# Nanobody variants against the FeS assembly protein IscX

Target, IscX: MSLKWVDVQEIAIQLAESHPEVNPLTVSFPKLRGLVMALPEFDDDPARSGEKVLEAIQTLWIEELD

Starting nanobody, numbered sequentially along its chain: QVQLQESGGGLVQAGGSLRLSCAASGQTSSIRSMGWFRQAPGKEREFVALIRFSDDRAYYADSVQGRFTISRDNAETTVYLQMNSLKPEDTAVYYCAALARPRSDPSNAYLYWGQGTQVTVSS

Predicted complex (target, then binder):
Amino acid sequence: MSLKWVDVQEIAIQLAESHPEVNPLTVSFPKLRGLVMALPEFDDDPARSGEKVLEAIQTLWIEELD
Amino acid sequence: QVQLQESGGGLVQAGGSLRLSCAASGQTSSIRSMGWFRQAPGKEREFVALIRFSDDRAYYADSVQGRFTISRDNAETTVYLQMNSLKPEDTAVYYCAALARPRSDPSNAYLYWGQGTQVTVSS
Repeated sequence: MSLKWVDVQEIAIQLAESHPEVNPLTVSFPKLRGLVMALPEFDDDPARSGEKVLEAIQTLWIEELD
Repeated sequence: QVQLQESGGGLVQAGGSLRLSCAASGQTSSIRSMGWFRQAPGKEREFVALIRFSDDRAYYADSVQGRFTISRDNAETTVYLQMNSLKPEDTAVYYCAALARPRSDPSNAYLYWGQGTQVTVSS
């Protein structure tokens, strides 16, 4: 099953699982974009990584913190 | 749909304080968290603070930890950002954000934005 930029909830879950060392409170958008694109199941156009999508992913990843 | 209205921005001297407010309207029962981002000229929008509605857990960017406090009014869907010990580097447009579940896809989420309020900290 492939992940697209719009799958923000599943992307955030996979980032929290695969990158426990990365602090989502301070992650930069260039780094966040790179981390999403490196997810094994990710398959979407890099140009579709707009600011709104990245902000949603970051916020959801923050919500995964204890 | 969710609409957000920020207020409380302005000009303040370094070391001073401001309190931002954000009132949500529309489908507010779908909101699961609210918070603040900010954007200084020529920079990307950056995270500031978030409050999770399920347990009132607050999250802060390292640059504001200990100086800013996010809170909410349980009776209204309104969040506040108390900003103390302000520094010139806090100068930015502050945007309220609300994370809500879309009606058509409740297994996913959507982030809504306000119009922004200017905060200017003079040295």

All structures and outcomes reflect how a prediction model saw the interface, and none was measured in a laboratory.

## 1. Binder positions 57 and 59

Mutating arginine 57 to lysine and tyrosine 59 to isoleucine, both in CDR2, was predicted to improve binding. Lys57 kept arginine's packing and backbone hydrogen bond with target Asp66. Ile59 still lay against target Ile62 and Leu65 but lost tyrosine's hydrogen bond to the Leu65 backbone, and binder Leu50 left target Thr59. These contacts did not explain the gain. The variant became the template, the best design so far, which only a better variant replaced.

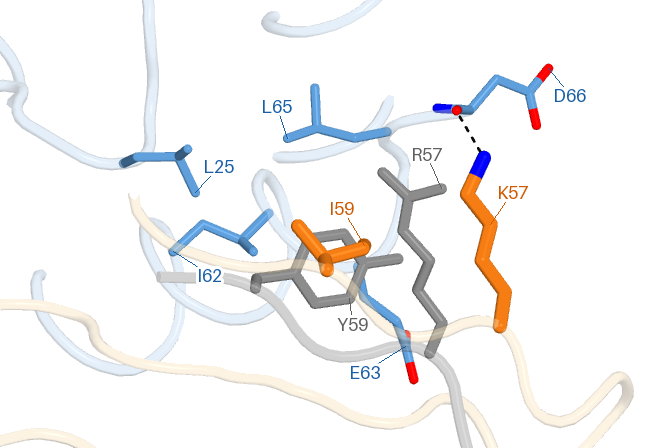
Tyrosine 59 to isoleucine and arginine 57 to lysine near target Ile62, Leu65 and Asp66, with old side chains gray, new ones orange and target residues blue. The close-ups each come from a single predicted structure, whose polar contacts are dashed; the description keeps to bonds found in a majority of the models.

## 2. Binder positions 33 and 111

With serine 33 to glycine in CDR1 and leucine 111 to valine in CDR3, the binder was predicted to grip the target far worse. No reliable pose emerged. Ser33 had hydrogen-bonded to target Glu63, and Leu111 had covered target Glu55, Ala56 and Thr59. Glycine lacks the hydroxyl and valine is shorter, so either could have been responsible.

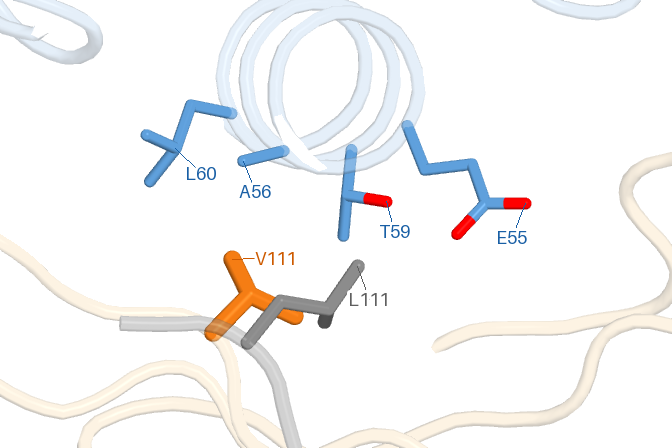
Leucine 111 to valine beside target Glu55, Ala56, Thr59 and Leu60.

## 3. Binder position 111

Once leucine 111 was mutated to isoleucine alone, the modelled grip was much looser than the template's. The binder could not be placed with confidence. Isoleucine matches leucine in size but branches closer to the backbone, suggesting that the fit against target Glu55, Ala56 and Thr59 depended on shape.

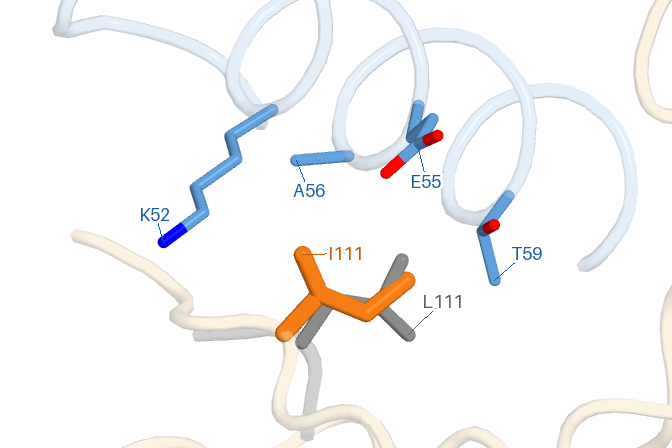
Leucine 111 to isoleucine beside target Lys52, Glu55, Ala56 and Thr59.

## 4. Binder position 59

Isoleucine 59 to valine, placed in the template, shifted predicted binding very unfavorably. The pose became uncertain. Valine is one carbon smaller and may have been too short to cover the hydrophobic patch at target Ile62 and Leu65.

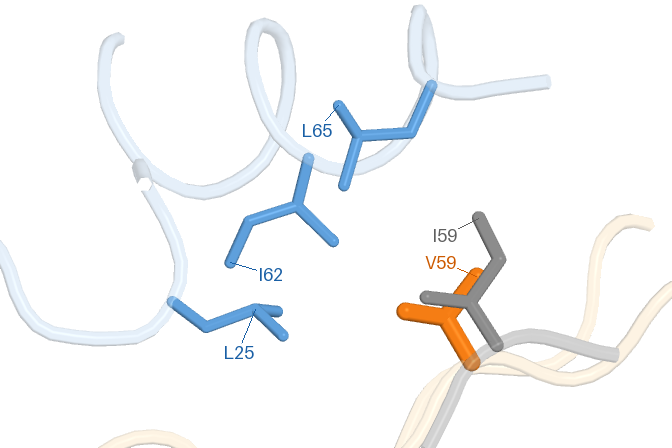
Isoleucine 59 to valine beside target Leu25, Ile62 and Leu65.

## 5. Binder positions 32, 50 and 111

Mutating arginine 32 to glutamate (CDR1), leucine 50 to isoleucine (CDR2) and leucine 111 to tyrosine was predicted to weaken binding greatly. No dependable complex resulted. Arg32 had hydrogen-bonded to target Gln9 and formed a salt bridge with target Glu63, which a glutamate could repel. Reshaping Leu50, also against Glu63, or adding a ring at 111 may have contributed.

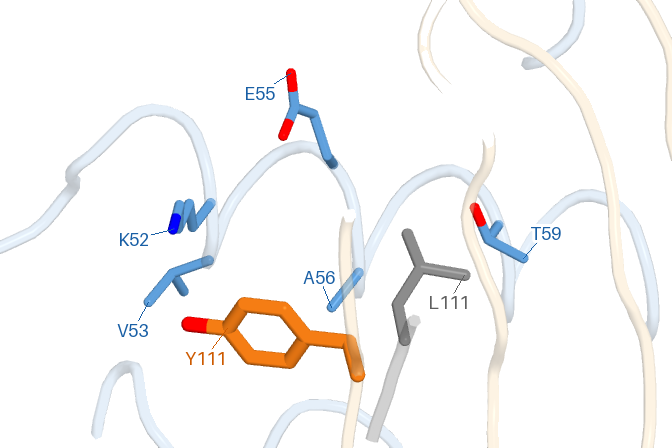
Leucine 111 to tyrosine beside target Lys52, Glu55, Ala56 and Thr59.

## 6. Binder positions 33 and 59

With serine 33 to proline and isoleucine 59 to threonine, the computed grip was far worse. The binder's placement was unresolved. Proline cannot donate serine's hydrogen bond to target Glu63, while small, polar threonine seemed poorly suited to target Ile62 and Leu65.

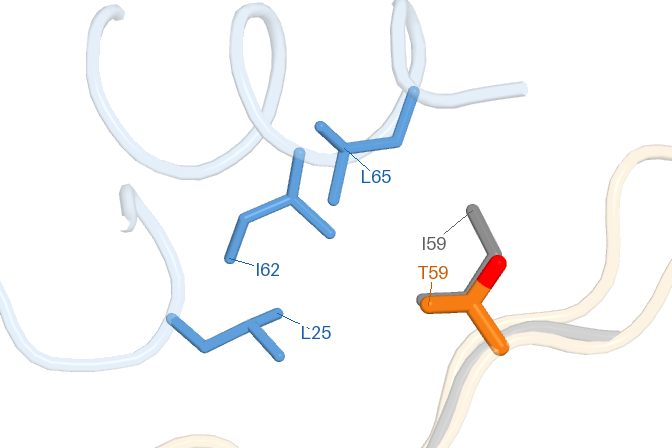
Isoleucine 59 to threonine, overlaid on the template's pose, near target Leu25, Ile62 and Leu65.

## 7. Binder positions 52 and 99

Once arginine 52 was mutated to tyrosine (CDR2) and leucine 99 to phenylalanine (CDR3), the binder was expected to hold much more loosely than the template. No credible pose remained. Arg52 had hydrogen-bonded to the backbone of target Glu63 and Leu65, and Leu99 had rested on target Thr59, Leu60 and Glu63. A rigid ring may have fitted poorly at either site.

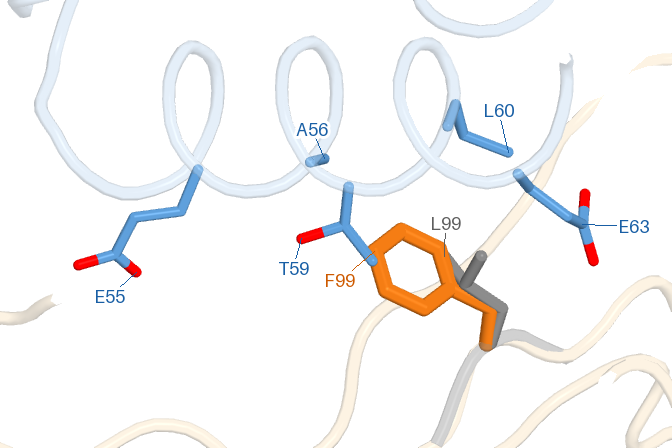
Leucine 99 to phenylalanine, overlaid on the template's pose, near target Thr59, Leu60 and Glu63.

## 8. Binder positions 32 and 33

Arginine 32 to glycine and serine 33 to isoleucine, placed in the template, moved predicted binding sharply for the worse. The complex was poorly defined. Neither new side chain can form a hydrogen bond, so target Glu63 presumably lost its polar partners in CDR1. The template remained variant 1.

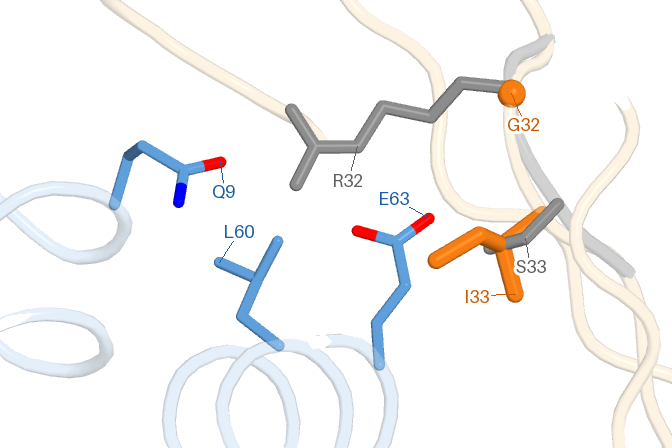
Arginine 32 to glycine and serine 33 to isoleucine, overlaid on the template's pose, near target Gln9, Leu60 and Glu63.

## 9. Binder positions 32 and 99

Mutating arginine 32 to histidine and leucine 99 to methionine improved predicted binding. His32 hydrogen-bonded to target Glu63, giving up arginine's salt bridge and its bond to target Gln9. Flexible Met99 kept target Thr59 and Leu60 and reached Ala56 instead of Glu63. Neither mutation could be credited alone, but the salt bridge appeared dispensable. This variant became the template.

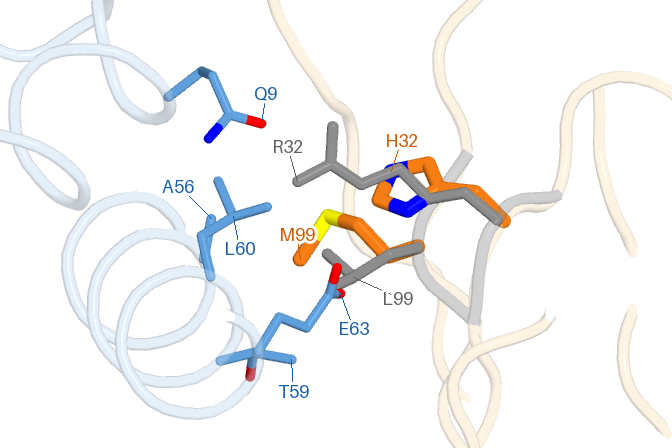
Leucine 99 to methionine and arginine 32 to histidine near target Gln9, Ala56, Thr59, Leu60 and Glu63.

## 10. Binder positions 101 and 109

With arginine 101 to serine and alanine 109 to isoleucine, both in CDR3, the modelled binder gripped far worse. It had no trustworthy pose. Serine was probably too short to keep Arg101's hydrogen bond to target Gln9, and isoleucine may have crowded target Leu60, where Ala109 had sat.

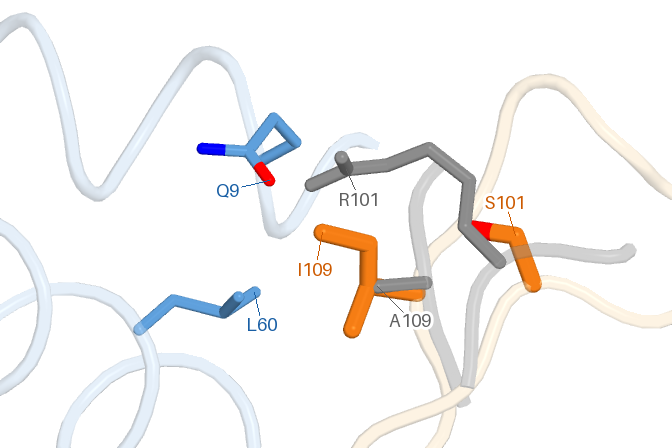
Alanine 109 to isoleucine and arginine 101 to serine, overlaid on the template's pose, near target Gln9 and Leu60.

## 11. Binder position 59

Once isoleucine 59 was mutated to phenylalanine, the binder was predicted to grip more tightly than the template. The ring met the same target residues, Ile62 and Leu65, perhaps covering them more fully. Binder Phe37 gained contact with target Glu55, binder Leu50 moved from target Glu63 to Thr59 and Ile62, and binder Leu111 left Thr59. The variant was carried forward.

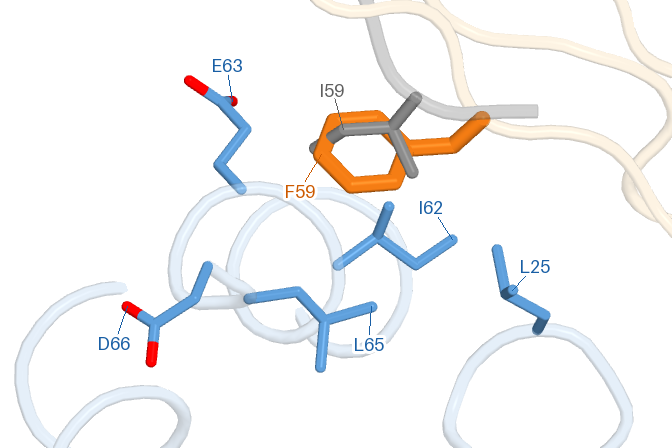
Isoleucine 59 to phenylalanine beside target Leu25, Ile62 and Leu65.

## 12. Binder positions 29, 32 and 99

Serine 29 to phenylalanine (CDR1), histidine 32 to arginine and methionine 99 to leucine, placed in the template, shifted computed binding very unfavorably. Position 29 made no lasting contact before or after, and Arg32 regained target Gln9 and the Glu63 salt bridge. However, Leu99 kept only target Leu60, and binder Arg45 lost its salt bridge to target Glu55. Arg32 and Leu99 had both been in an earlier template, so their surroundings probably mattered.

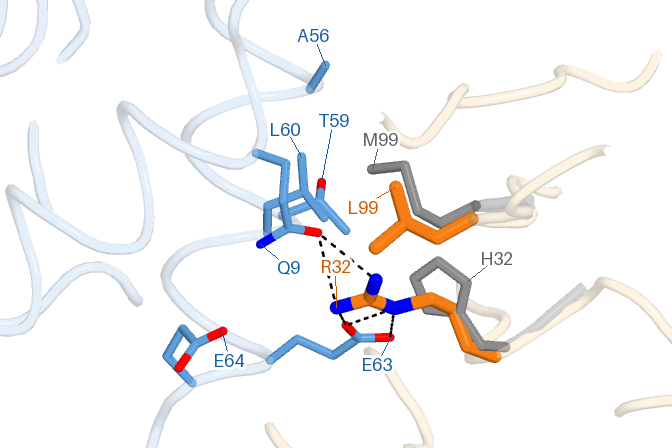
Methionine 99 to leucine and histidine 32 to arginine near target Gln9, Thr59, Leu60 and Glu63.

## 13. Binder positions 59, 99 and 110

Mutating phenylalanine 59 to isoleucine, methionine 99 to leucine and tyrosine 110 to glutamate (CDR3) was predicted to improve binding. Ile59 kept target Ile62 and Leu65, while Leu99 held target Thr59 and Leu60 and traded Ala56 for Glu63. Binder Leu50 and Arg52 also settled against Glu63, and binder Phe37 left target Glu55, replacing Leu50 on Thr59. Position 110 had no stable target contact in either form, so any effect was probably indirect. The cause was not isolated, and this variant became the template.

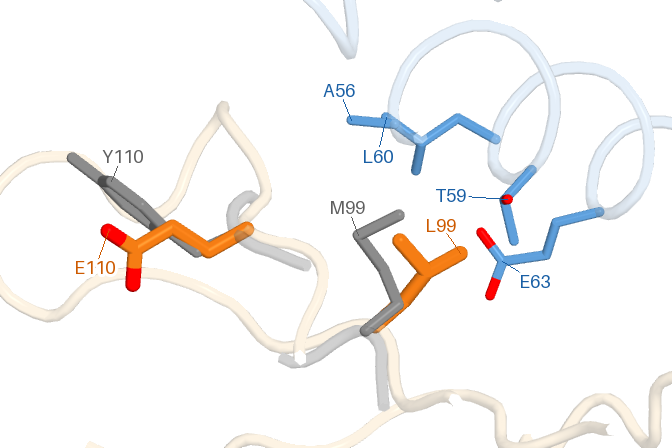
Methionine 99 to leucine and tyrosine 110 to glutamate, shown with target Ala56, Thr59, Leu60 and Glu63.

## 14. Binder position 99

With leucine 99 to isoleucine, the expected grip was much worse. The model found no convincing pose. As at position 111, branching near the backbone may have spoiled the fit, here against target Thr59, Leu60 and Glu63.

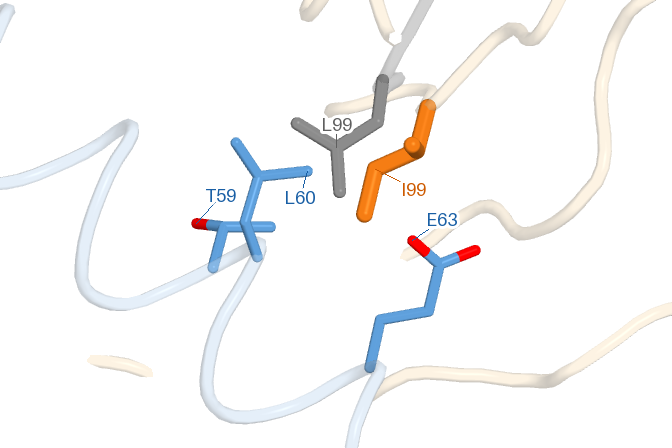
Leucine 99 to isoleucine beside target Thr59, Leu60 and Glu63.

## 15. Binder positions 50 and 59

Once leucine 50 was mutated to lysine and isoleucine 59 to valine, the predicted hold was far looser than the template's. The pose was indeterminate. Leu50 had lain against target Ile62 and Glu63, and lysine may have put a charge beside hydrophobic Ile62. Valine alone, however, had sufficed for a large loss in variant 4.

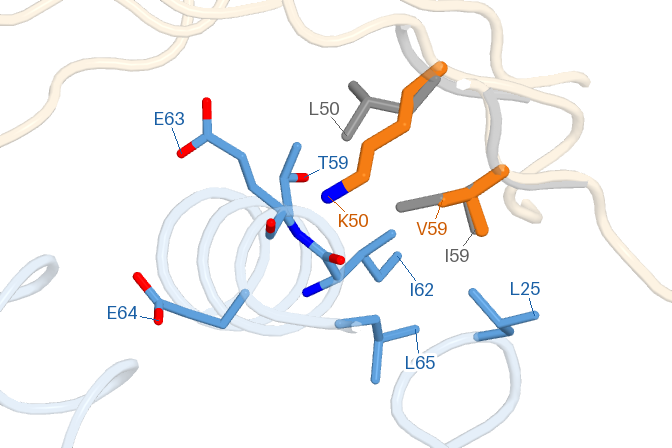
Leucine 50 to lysine and isoleucine 59 to valine, overlaid on the template's pose, near target Ile62, Glu63 and Leu65.

## 16. Binder position 59

Isoleucine 59 to valine, placed alone in the current template, shifted modelled binding strongly for the worse. Val59 kept target Ile62 but touched Leu25 instead of Leu65. Binder Arg45 lost its salt bridge to target Glu55, and binder Asn108 its hydrogen bond to the target Val8 backbone. The shorter side chain may thus have unsettled distant parts of the interface.

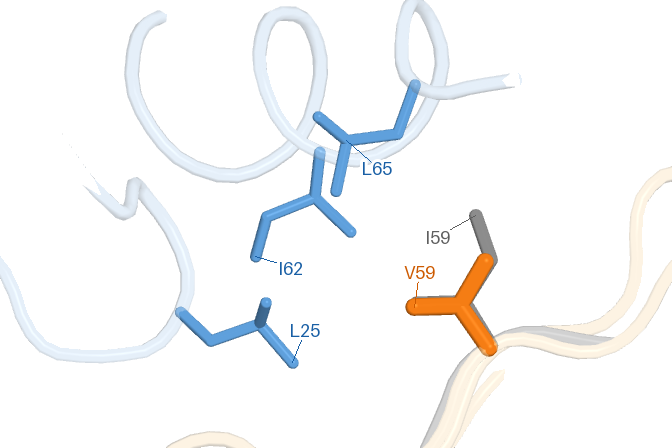
Isoleucine 59 to valine near target Leu25, Ile62 and Leu65.

## 17. Binder position 52

Mutating arginine 52 to asparagine greatly weakened predicted binding. No well-defined complex formed. Asparagine can donate hydrogen bonds, but it probably lacked the reach to meet the backbone of target Glu63 and Leu65, and it removed a positive charge from beside an acidic surface.

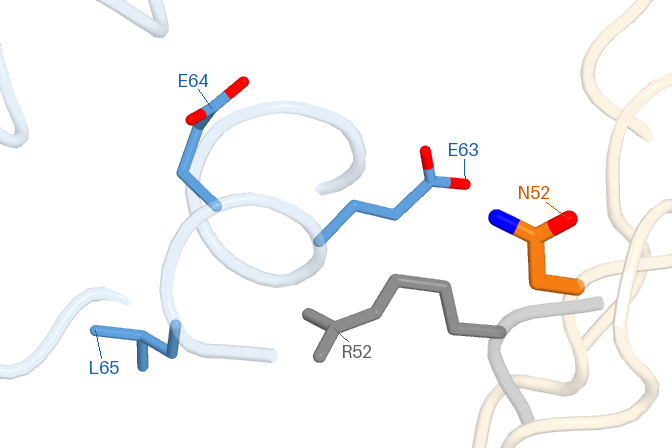
Arginine 52 to asparagine beside target Glu63, Glu64 and Leu65.

## 18. Binder positions 33 and 101

With serine 33 to glycine and arginine 101 to aspartate, the binder was computed to grip far worse. Its position was again uncertain. Glycine removed the hydroxyl that had bonded to target Glu63. Arg101 had no persistent contact in this template, although aspartate added negative charge facing an acidic target. The two effects were not separated.

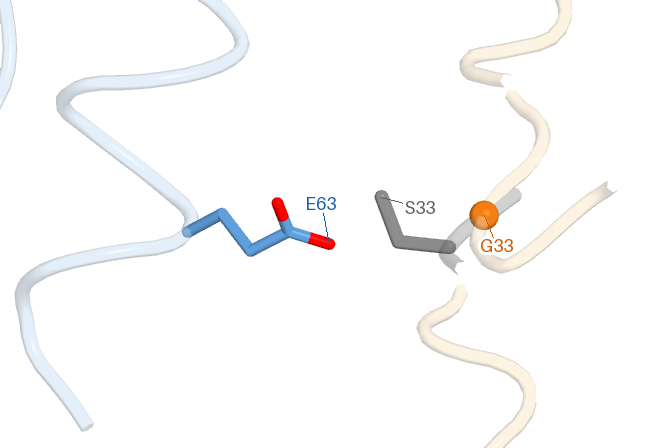
Serine 33 to glycine beside target Glu63.

## Final design and target preferences

Variant 13 was the best overall, with a confidently modelled interface and far better predicted binding than the start. It carried arginine 32 to histidine, arginine 57 to lysine, tyrosine 59 to isoleucine and tyrosine 110 to glutamate.

Final sequence: QVQLQESGGGLVQAGGSLRLSCAASGQTSSIHSMGWFRQAPGKEREFVALIRFSDDKAIYADSVQGRFTISRDNAETTVYLQMNSLKPEDTAVYYCAALARPRSDPSNAELYWGQGTQVTVSS

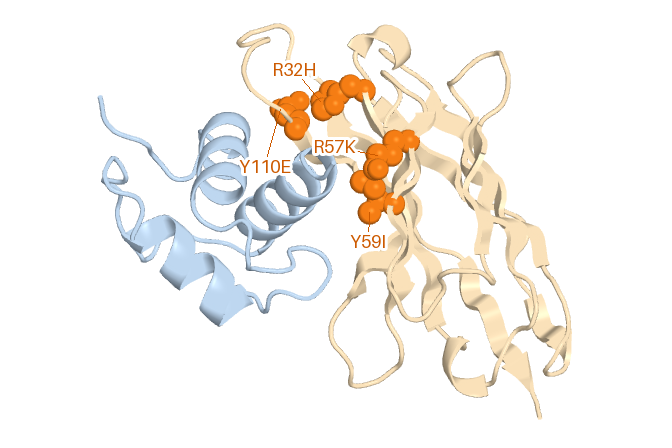
The whole final complex, with the target pale blue, the binder pale orange and side chains that differ from the start as orange spheres.

The predictions favored hydrophobic cover for the target helix around Thr59 to Ile62 and for nearby Leu65: leucine at binder positions 50 and 111, leucine or methionine at 99, isoleucine or phenylalanine at 59, and a small alanine at 109. They also favored hydrogen-bond donors around target Glu63 and the chain's end, supplied by binder His32, Ser33, Arg52 and Lys57. Other binder contacts were never mutated: Arg45 and Trp113 with target Glu55, Phe37 with Thr59, Phe47 with Leu25 and Ile62, and Asn108 with the backbone of Val6, Val8 and Gln9.

The clearest things to avoid, each disfavored by the predictions as a single mutation, were isoleucine at binder position 99 or 111, valine at 59 and asparagine at 52. Replacing Ser33 also fared badly every time, though always alongside another mutation.